Biochemist: The target is a sulfurtransferase from Gammaproteobacteria: METATIEDVVFDEYGFLANPGAWDRELAESIAGDLGIERLTEDHWRLIDYVREHWQRCRAIHPAQQICRHFGLDKKCVWRLFVGPLELWKVAGLPYPGTEAYTYMENEDPLSPPFPHALTGFTGSSPPGSPGHGRST

The starting minibinder is: GLSKEDAQAVLDEMKERFRPYLPPVEFDIDEILANLEEEKAFHRRLTKEAPNPPDPDDLEVQKELAKDVIWMMYWQYVEAQRQAAQQ

Computed backbone of the complex, before any changes:
Amino acid sequence: METATIEDVVFDEYGFLANPGAWDRELAESIAGDLGIERLTEDHWRLIDYVREHWQRCRAIHPAQQICRHFGLDKKCVWRLFVGPLELWKVAGLPYPGTEAYTYMENEDPLSPPFPHALTGFTGSSPPGSPGHGRST
Amino acid sequence: GLSKEDAQAVLDEMKERFRPYLPPVEFDIDEILANLEEEKAFHRRLTKEAPNPPDPDDLEVQKELAKDVIWMMYWQYVEAQRQAAQQ
Repeated sequence: METATIEDVVFDEYGFLANPGAWDRELAESIAGDLGIERLTEDHWRLIDYVREHWQRCRAIHPAQQICRHFGLDKKCVWRLFVGPLELWKVAGLPYPGTEAYTYMENEDPLSPPFPHALTGFTGSSPPGSPGHGRST
Repeated sequence: GLSKEDAQAVLDEMKERFRPYLPPVEFDIDEILANLEEEKAFHRRLTKEAPNPPDPDDLEVQKELAKDVIWMMYWQYVEAQRQAAQQ
């Protein structure tokens, strides 16, 4: 009988898991603890499973409010349960999603409707250094 | 399921609302409907033990799932364009 080893866990410089086969629920709990999430409840696991399976199936990100709606949860559920979409992505053990997706998740606002404007910068250029905070004071 | 007429109306609404942000690709309504049936199956599987999930047979829920599918299809298209441009 073979046992898996922890030596296969590799994170990139932004804290995303680089080797997706190393992920399991025990690793997810460890990552969550490092991010200040004390316990992964059933709602946490529903969201984790959703984003992992959606990414595997579609290779597309999903606006956090839409994820919440699938489960009949409040539209802020990702921010309430995981601090934010990037933290959910990290706990779910998904790799660096590319600059446009990262910027979208970093700047996603729980109080605004989801926007497809993340789609406008894809022509192969580096993303602009636009503020991750589409809101202004 | 959602009719072709309703799916087209959802797509048209998204195009009107988000036109400056959307690439000029035209999706086949039959492809949207096929993806919607897959999304409904995914929804049922992932929400099987969730308390009080939205009903995927409800018309308004299906319209919302269609929006999710269309958003996904736009994202996939743009990502493919980005990868092709890196060649």

Structural biologist: Every structure, and every verdict on whether binding rises, falls or holds, is computed rather than measured.

Biochemist: The binder's His43, in helix 2, hydrogen-bonds to target His70, and its loop residue Glu49 makes a backbone hydrogen bond to target Arg46. Does H43K+E49H damage the interface?

Structural biologist: Yes, predicted binding suffers. His49 keeps the backbone bond, while Lys43 bonds to target Tyr50, perhaps displacing binder Glu39, which loses that partner. Only improvements carry forward, so the starting design remains the parent.

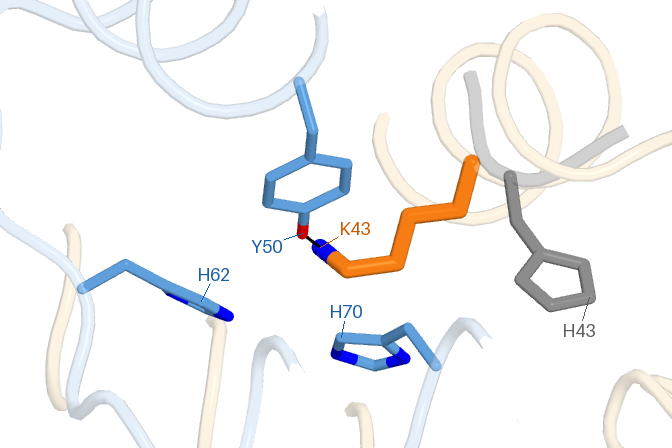
H43K near target Tyr50 and His70, with the old side chain gray, the new one orange and target residues blue. Only one of the repeated predictions is pictured each time, with dashes for its possible hydrogen bonds; some don't hold up in repeat predictions, and the text doesn't count them.

Biochemist: Ala50, in that loop, rests against target Arg46, and Arg82 in helix 3 forms a salt bridge with target Glu100. Would you expect A50W+R82M to help?

Structural biologist: No, it should greatly hinder engagement. Trp50 adds contact with target Phe71, but Met82 only touches Glu100 without pairing charges. The lost bridge or the bulkier loop could be responsible.

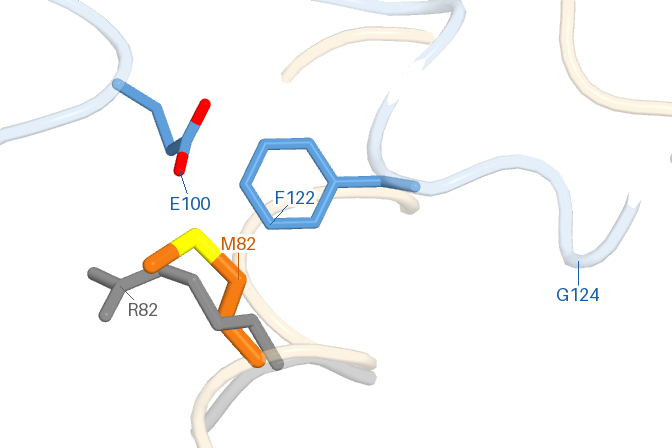
R82M beside target Glu100 and Phe122.

Biochemist: Leu46 in helix 2 lies against target Asp49, Tyr50 and Phe71, and Ala50 against target Arg46. Does L46W+A50P reduce affinity?

Structural biologist: Yes, predicted affinity falls sharply. Trp46 keeps those neighbors, but Pro50 leaves Arg46 for Phe71, and binder Glu49 loses its backbone bond. Extra bulk or a stiffer backbone may distort the helix's end.

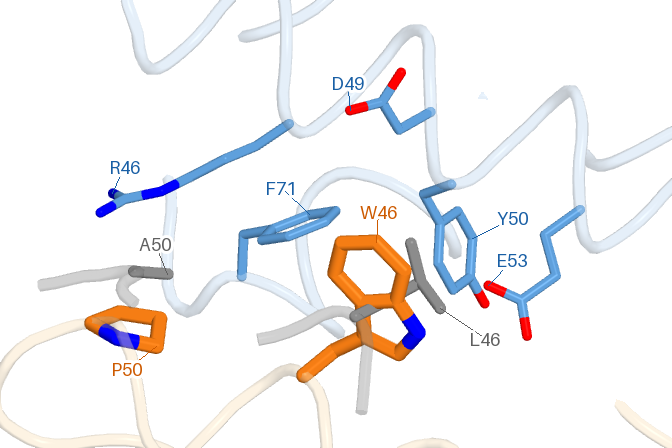
L46W+A50P with target Arg46, Tyr50 and Phe71.

Biochemist: Loop residue Pro54 touches target His70 and Gly72. Asp68 in helix 3 pairs with target Arg69 and hydrogen-bonds to His70. Is P54R+D68S damaging?

Structural biologist: Yes, binding likely suffers badly. The binder can't be placed reliably, so I can only suspect that removing an acid and adding a base is unfavorable near Arg69.

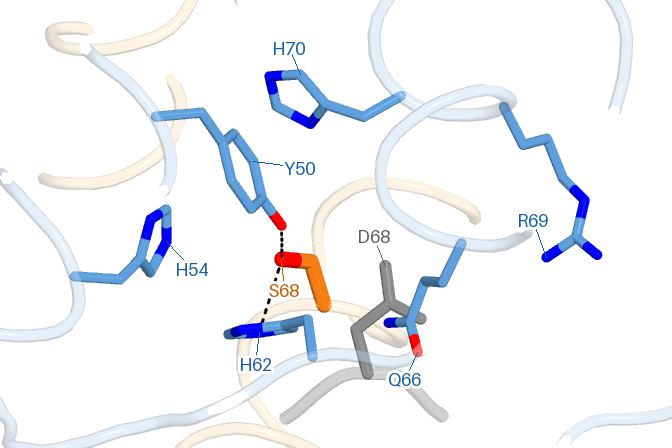
D68S among target His62, Gln66, Arg69 and His70.

Biochemist: Arg45 in helix 2 pairs with target Glu53, and Trp71 in helix 3 covers target Ile61, Pro63 and Pro116. Would R45P+W71R aid engagement?

Structural biologist: No, it should hinder it severely, and no trustworthy pose emerges. Proline may disrupt the helix, while arginine would bring charge into a nonpolar patch.

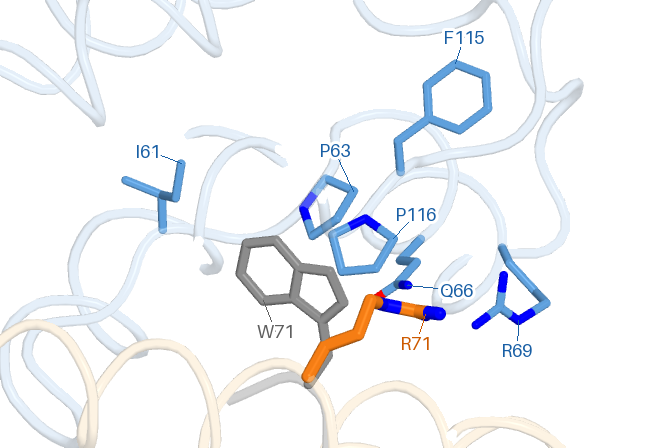
W71R laid onto the parent's pose, near target Ile61, Pro63 and Pro116.

Biochemist: Phe42 in helix 2 nestles among target Tyr50, Glu53, His54 and Arg57, while Tyr74 in helix 3 meets target Leu119. Does F42L+Y74W lower affinity?

Structural biologist: Yes, computed affinity drops steeply. Trp74 adds target Pro116, but Leu42 only grazes Tyr50 and Glu53, suggesting that this site needs the broad aromatic ring.

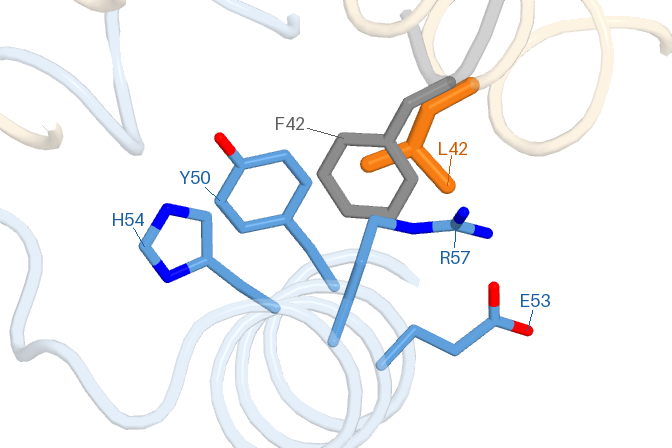
F42L with target Tyr50, Glu53, His54 and Arg57.

Biochemist: Glu38 in helix 2 just brushes target Arg57, as Ala85 in helix 3 does target Gly124. Can you tell whether E38K+A85R harms the interface?

Structural biologist: It likely does, considerably. Neither new residue makes firm contact, and binder Asp68 loses its salt bridge. The local contacts explain little, though added positive charge near Arg57 may contribute.

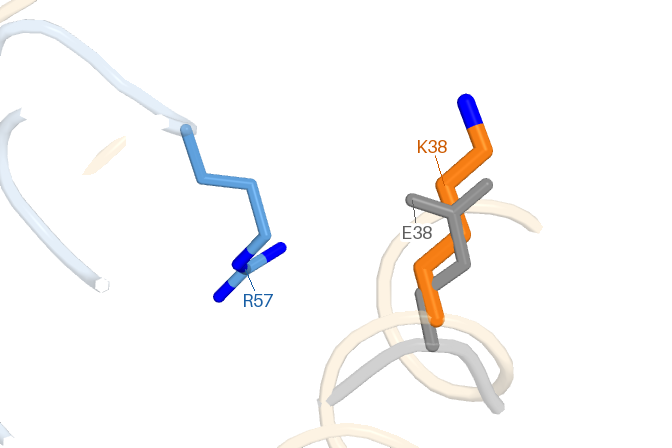
E38K beside target Arg57.

Biochemist: In the binder's loop, Glu49 has its backbone bond to target Arg46, and Pro53 skims target His70. Would E49D+P53A help?

Structural biologist: Yes, it should help, and this becomes the parent. Binder Asp49 keeps the bond, and Ala53 only brushes target His70, Phe71 and Gly72, so the contacts don't explain the gain.

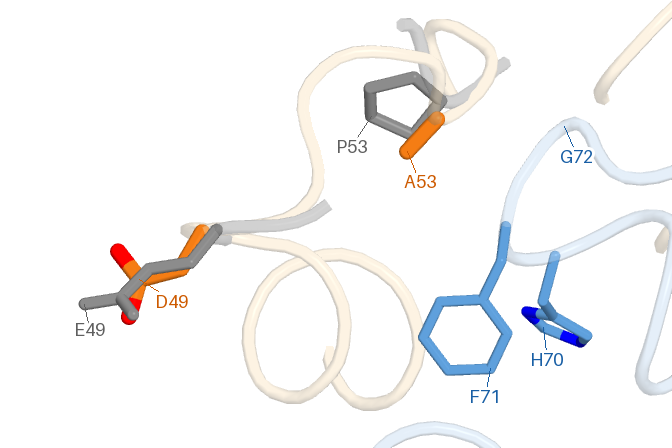
E49D+P53A with target His70, Phe71 and Gly72.

Biochemist: Glu39 in helix 2 pairs with target Arg57 and bonds to His70, while binder Arg82 pairs with target Glu100. Does E39Y+R82E reduce affinity?

Structural biologist: Yes, predicted affinity plunges, with no dependable pose. Both salt bridges presumably disappear, and Glu82 may repel Glu100.

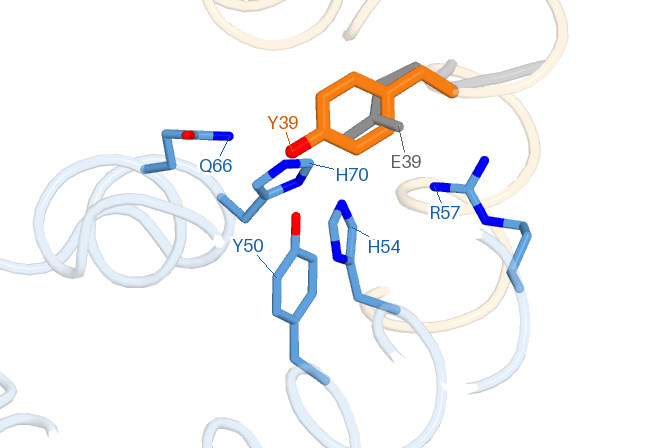
E39Y laid onto the parent's pose, near target Tyr50, Arg57 and His70.

Biochemist: Loop residue Leu22 hardly reaches target Leu119, and Ala50 still meets target Arg46. Does L22I+A50G hurt?

Structural biologist: Yes, binding likely suffers. The pose shifts, Ile22 has no lasting contact, and Gly50 nearly loses Arg46. Removing alanine's methyl group may cost packing and loosen the loop.

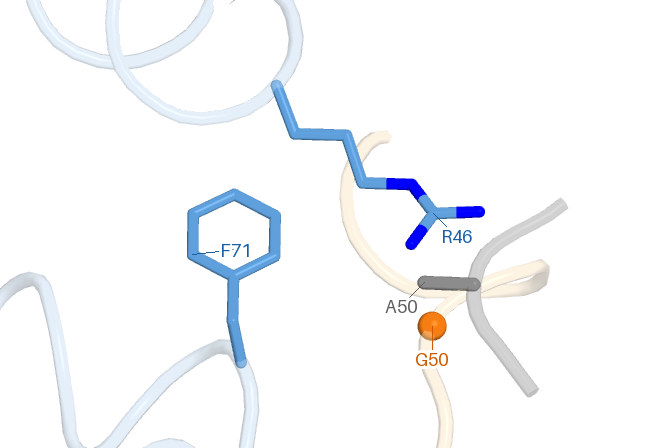
A50G near target Arg46 and Phe71.

Biochemist: Loop residue Tyr21 touches target Phe115 and Thr120, and Gln76 in helix 3 hydrogen-bonds to the backbone of target Cys58. Should Y21R+Q76E improve engagement?

Structural biologist: No, it should weaken it greatly. The binder shifts, Arg21 retains only Thr120, and Glu76 loses the bond, plausibly because a carboxylate can't donate hydrogen to a backbone carbonyl.

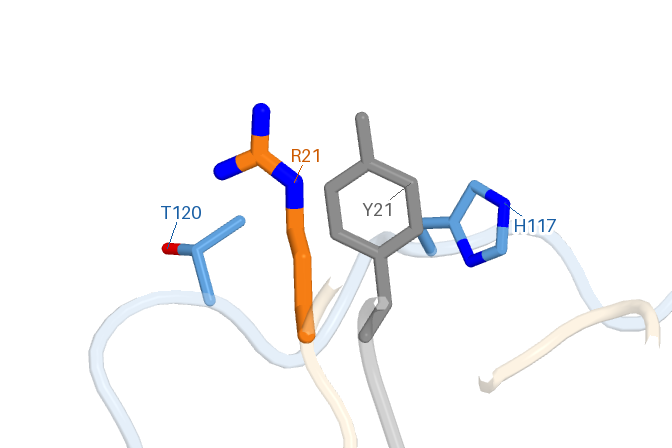
Y21R near target His117 and Thr120, with the parent laid onto the new pose.

Biochemist: Binder His43 bonds to target His70, and Trp75 in helix 3 sits against target Ala60, Ile61, Ala101 and Ala118. Does H43Q+W75H cost affinity?

Structural biologist: Yes, the predicted loss is large. Gln43 bonds to His70's backbone and His75 to Ile61's, but the smaller ring loses Ala101 and Ala118 while gaining Leu119. It probably fills this nonpolar site less well.

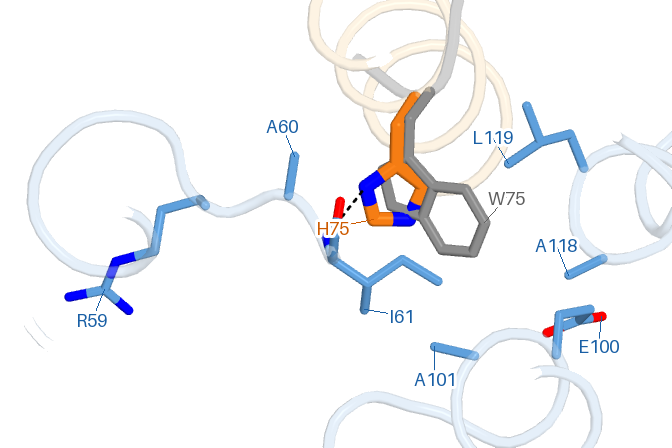
W75H among target Ala60, Ile61, Ala101 and Leu119.

Biochemist: Y21R+W75H replaces both the tyrosine on target Phe115 and Thr120 and the tryptophan in that nonpolar site. Is that harmful?

Structural biologist: Yes, binding likely suffers. Arg21 keeps only Thr120, and His75 scarcely reaches target Ala60, suggesting lost aromatic packing. The decline is milder than in either earlier pairing, so the accompanying mutations seem to matter.

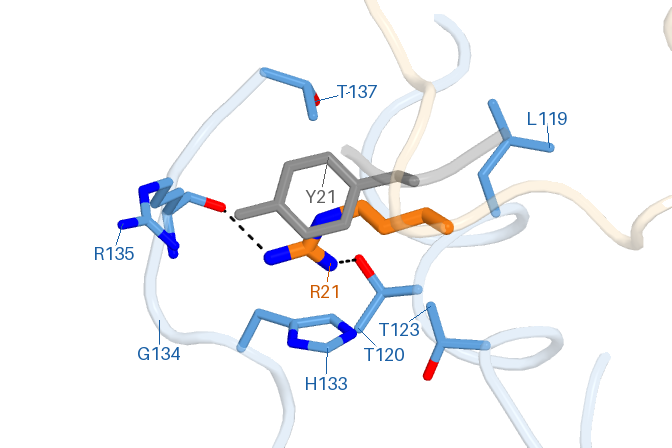
Y21R near target Leu119, Thr120 and Thr123.

Biochemist: With Glu39 holding target Arg57 and His70, and Ala50 on target Arg46, would you expect E39D+A50L to help?

Structural biologist: No, it should hinder engagement. In a shifted pose, Leu50 adds target Phe71, but Asp39 loses both the salt bridge and the hydrogen bond. Aspartate may be too short.

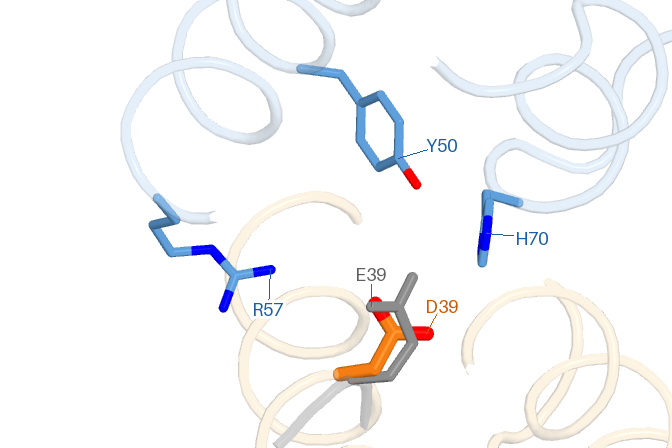
E39D with target Tyr50, Arg57 and His70.

Biochemist: Phe18 in helix 1 contacts target Phe115, and His43 bonds to target His70. Does F18H+H43Q reduce affinity?

Structural biologist: No, predicted affinity is about steady, and the parent stays. Although the pose moves, His18 and Gln43 preserve those contacts, which may explain the tolerance. That hints that W75H was the costlier half of H43Q+W75H.

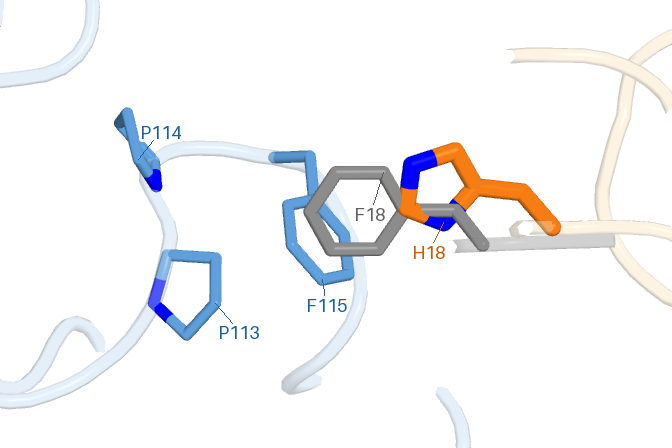
F18H beside target Pro113, Pro114 and Phe115.

Biochemist: In helix 3, Trp71 now touches target Pro63, Tyr104, Pro116 and Leu119, and binder Val78 also meets Leu119. Does W71F+V78L damage the interface?

Structural biologist: No, it likely benefits binding, and both mutations carry forward. Phe71 of the binder fits against target Ile61, Pro63 and Tyr104, while Leu78 reaches target Phe122. The nonpolar surfaces may match better, though neither mutation can take sole credit.

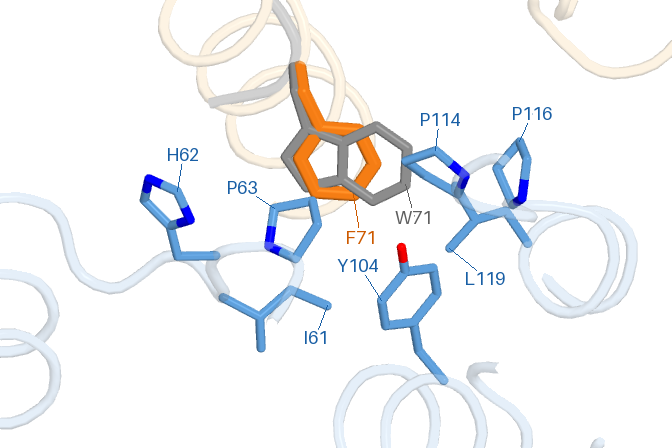
W71F among target Ile61, Pro63, Tyr104 and Pro116.

Biochemist: Binder Leu22 now lacks a stable contact, and Gln76 still bonds to target Cys58. Would L22K+Q76Y help?

Structural biologist: No, engagement should be far poorer. Lys22 finds no partner, while Tyr76 keeps the backbone bond and leans on target Cys58 and Ala60. Binder Phe71 loses target Ile61, but the contacts hardly explain so large a drop.

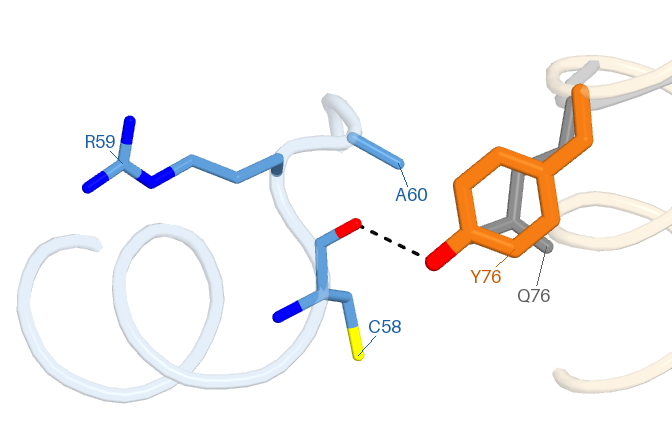
Q76Y beside target Cys58, Arg59 and Ala60.

Biochemist: Arg17 in helix 1 only grazes target Pro113, and Leu65 in helix 3 rests on target His70. Does R17L+L65E lower affinity?

Structural biologist: No, predicted affinity rises, making this the parent. Leu17 settles against target Phe115 and Pro116, while Glu65 lightly touches target Arg69 and His70. New hydrophobic packing may be the reason, though an acid near Arg69 could also help.

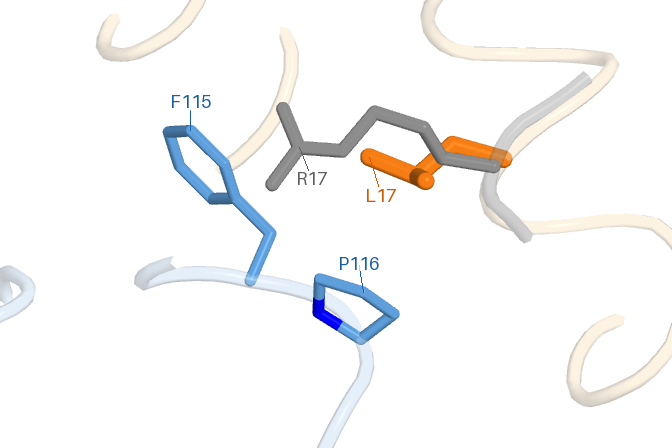
R17L near target Phe115 and Pro116, with the previous binder laid onto the new pose.

Biochemist: Glu64 in helix 3 hydrogen-bonds to target Gln66 and lies against Arg69, while binder Gln76 holds target Cys58. Is E64R+Q76R damaging?

Structural biologist: Yes, binding likely suffers greatly. Arg64 puts positive charge beside Arg69, and Arg76 loses the backbone bond. Repulsion and lost hydrogen bonds probably combine.

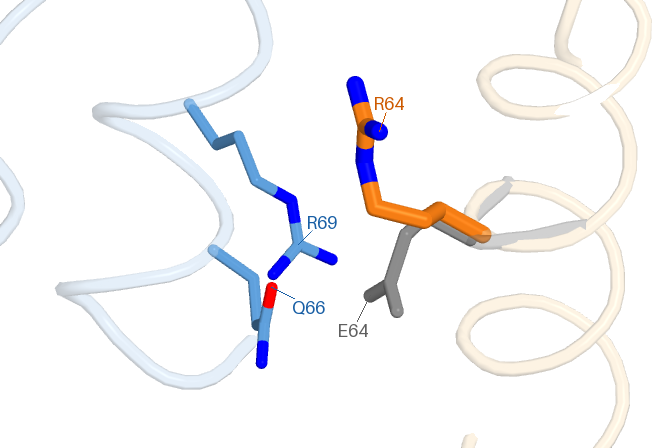
E64R beside target Gln66 and Arg69.

Biochemist: Which design is best overall?

Structural biologist: The one carrying R17L+E49D+P53A+L65E+W71F+V78L, predicted to bind far better than the start, with a confidently modelled interface: GLSKEDAQAVLDEMKELFRPYLPPVEFDIDEILANLEEEKAFHRRLTKDAPNAPDPDDLEVQKEEAKDVIFMMYWQYLEAQRQAAQQ

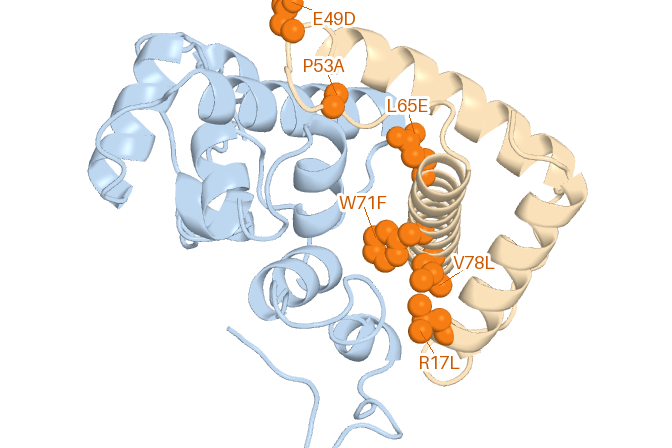
The final complex, with the target pale blue, the binder pale orange and side chains that differ from the start as orange spheres.

Biochemist: So what does this target want from a binder?

Structural biologist: The predictions favor broad hydrophobic packing. Binder Phe42 lies by target Tyr50 and His54, binder Phe71 by target Pro63 and Tyr104, and binder Trp75 by target Ala60 and Ile61. Leucines at binder positions 17 and 78 extend that surface to target Phe115 and Phe122, respectively.

Around it, they favor complementary charges: binder Glu39 facing target Arg57, binder Glu64 and Asp68 near target Arg69, and binder Arg45 and Arg82 facing target Glu53 and Glu100. Binder Gln76 supplies a neutral amide for the backbone of target Cys58.

They argue against reversing those charges, shortening Glu39, shrinking Phe42 or Trp75, or putting proline in helix 2. Every replacement of binder Tyr21, Leu22, Ala50 or Gln76 also comes with weaker predicted binding. Since all the mutations come in pairs, each single-position preference remains an inference.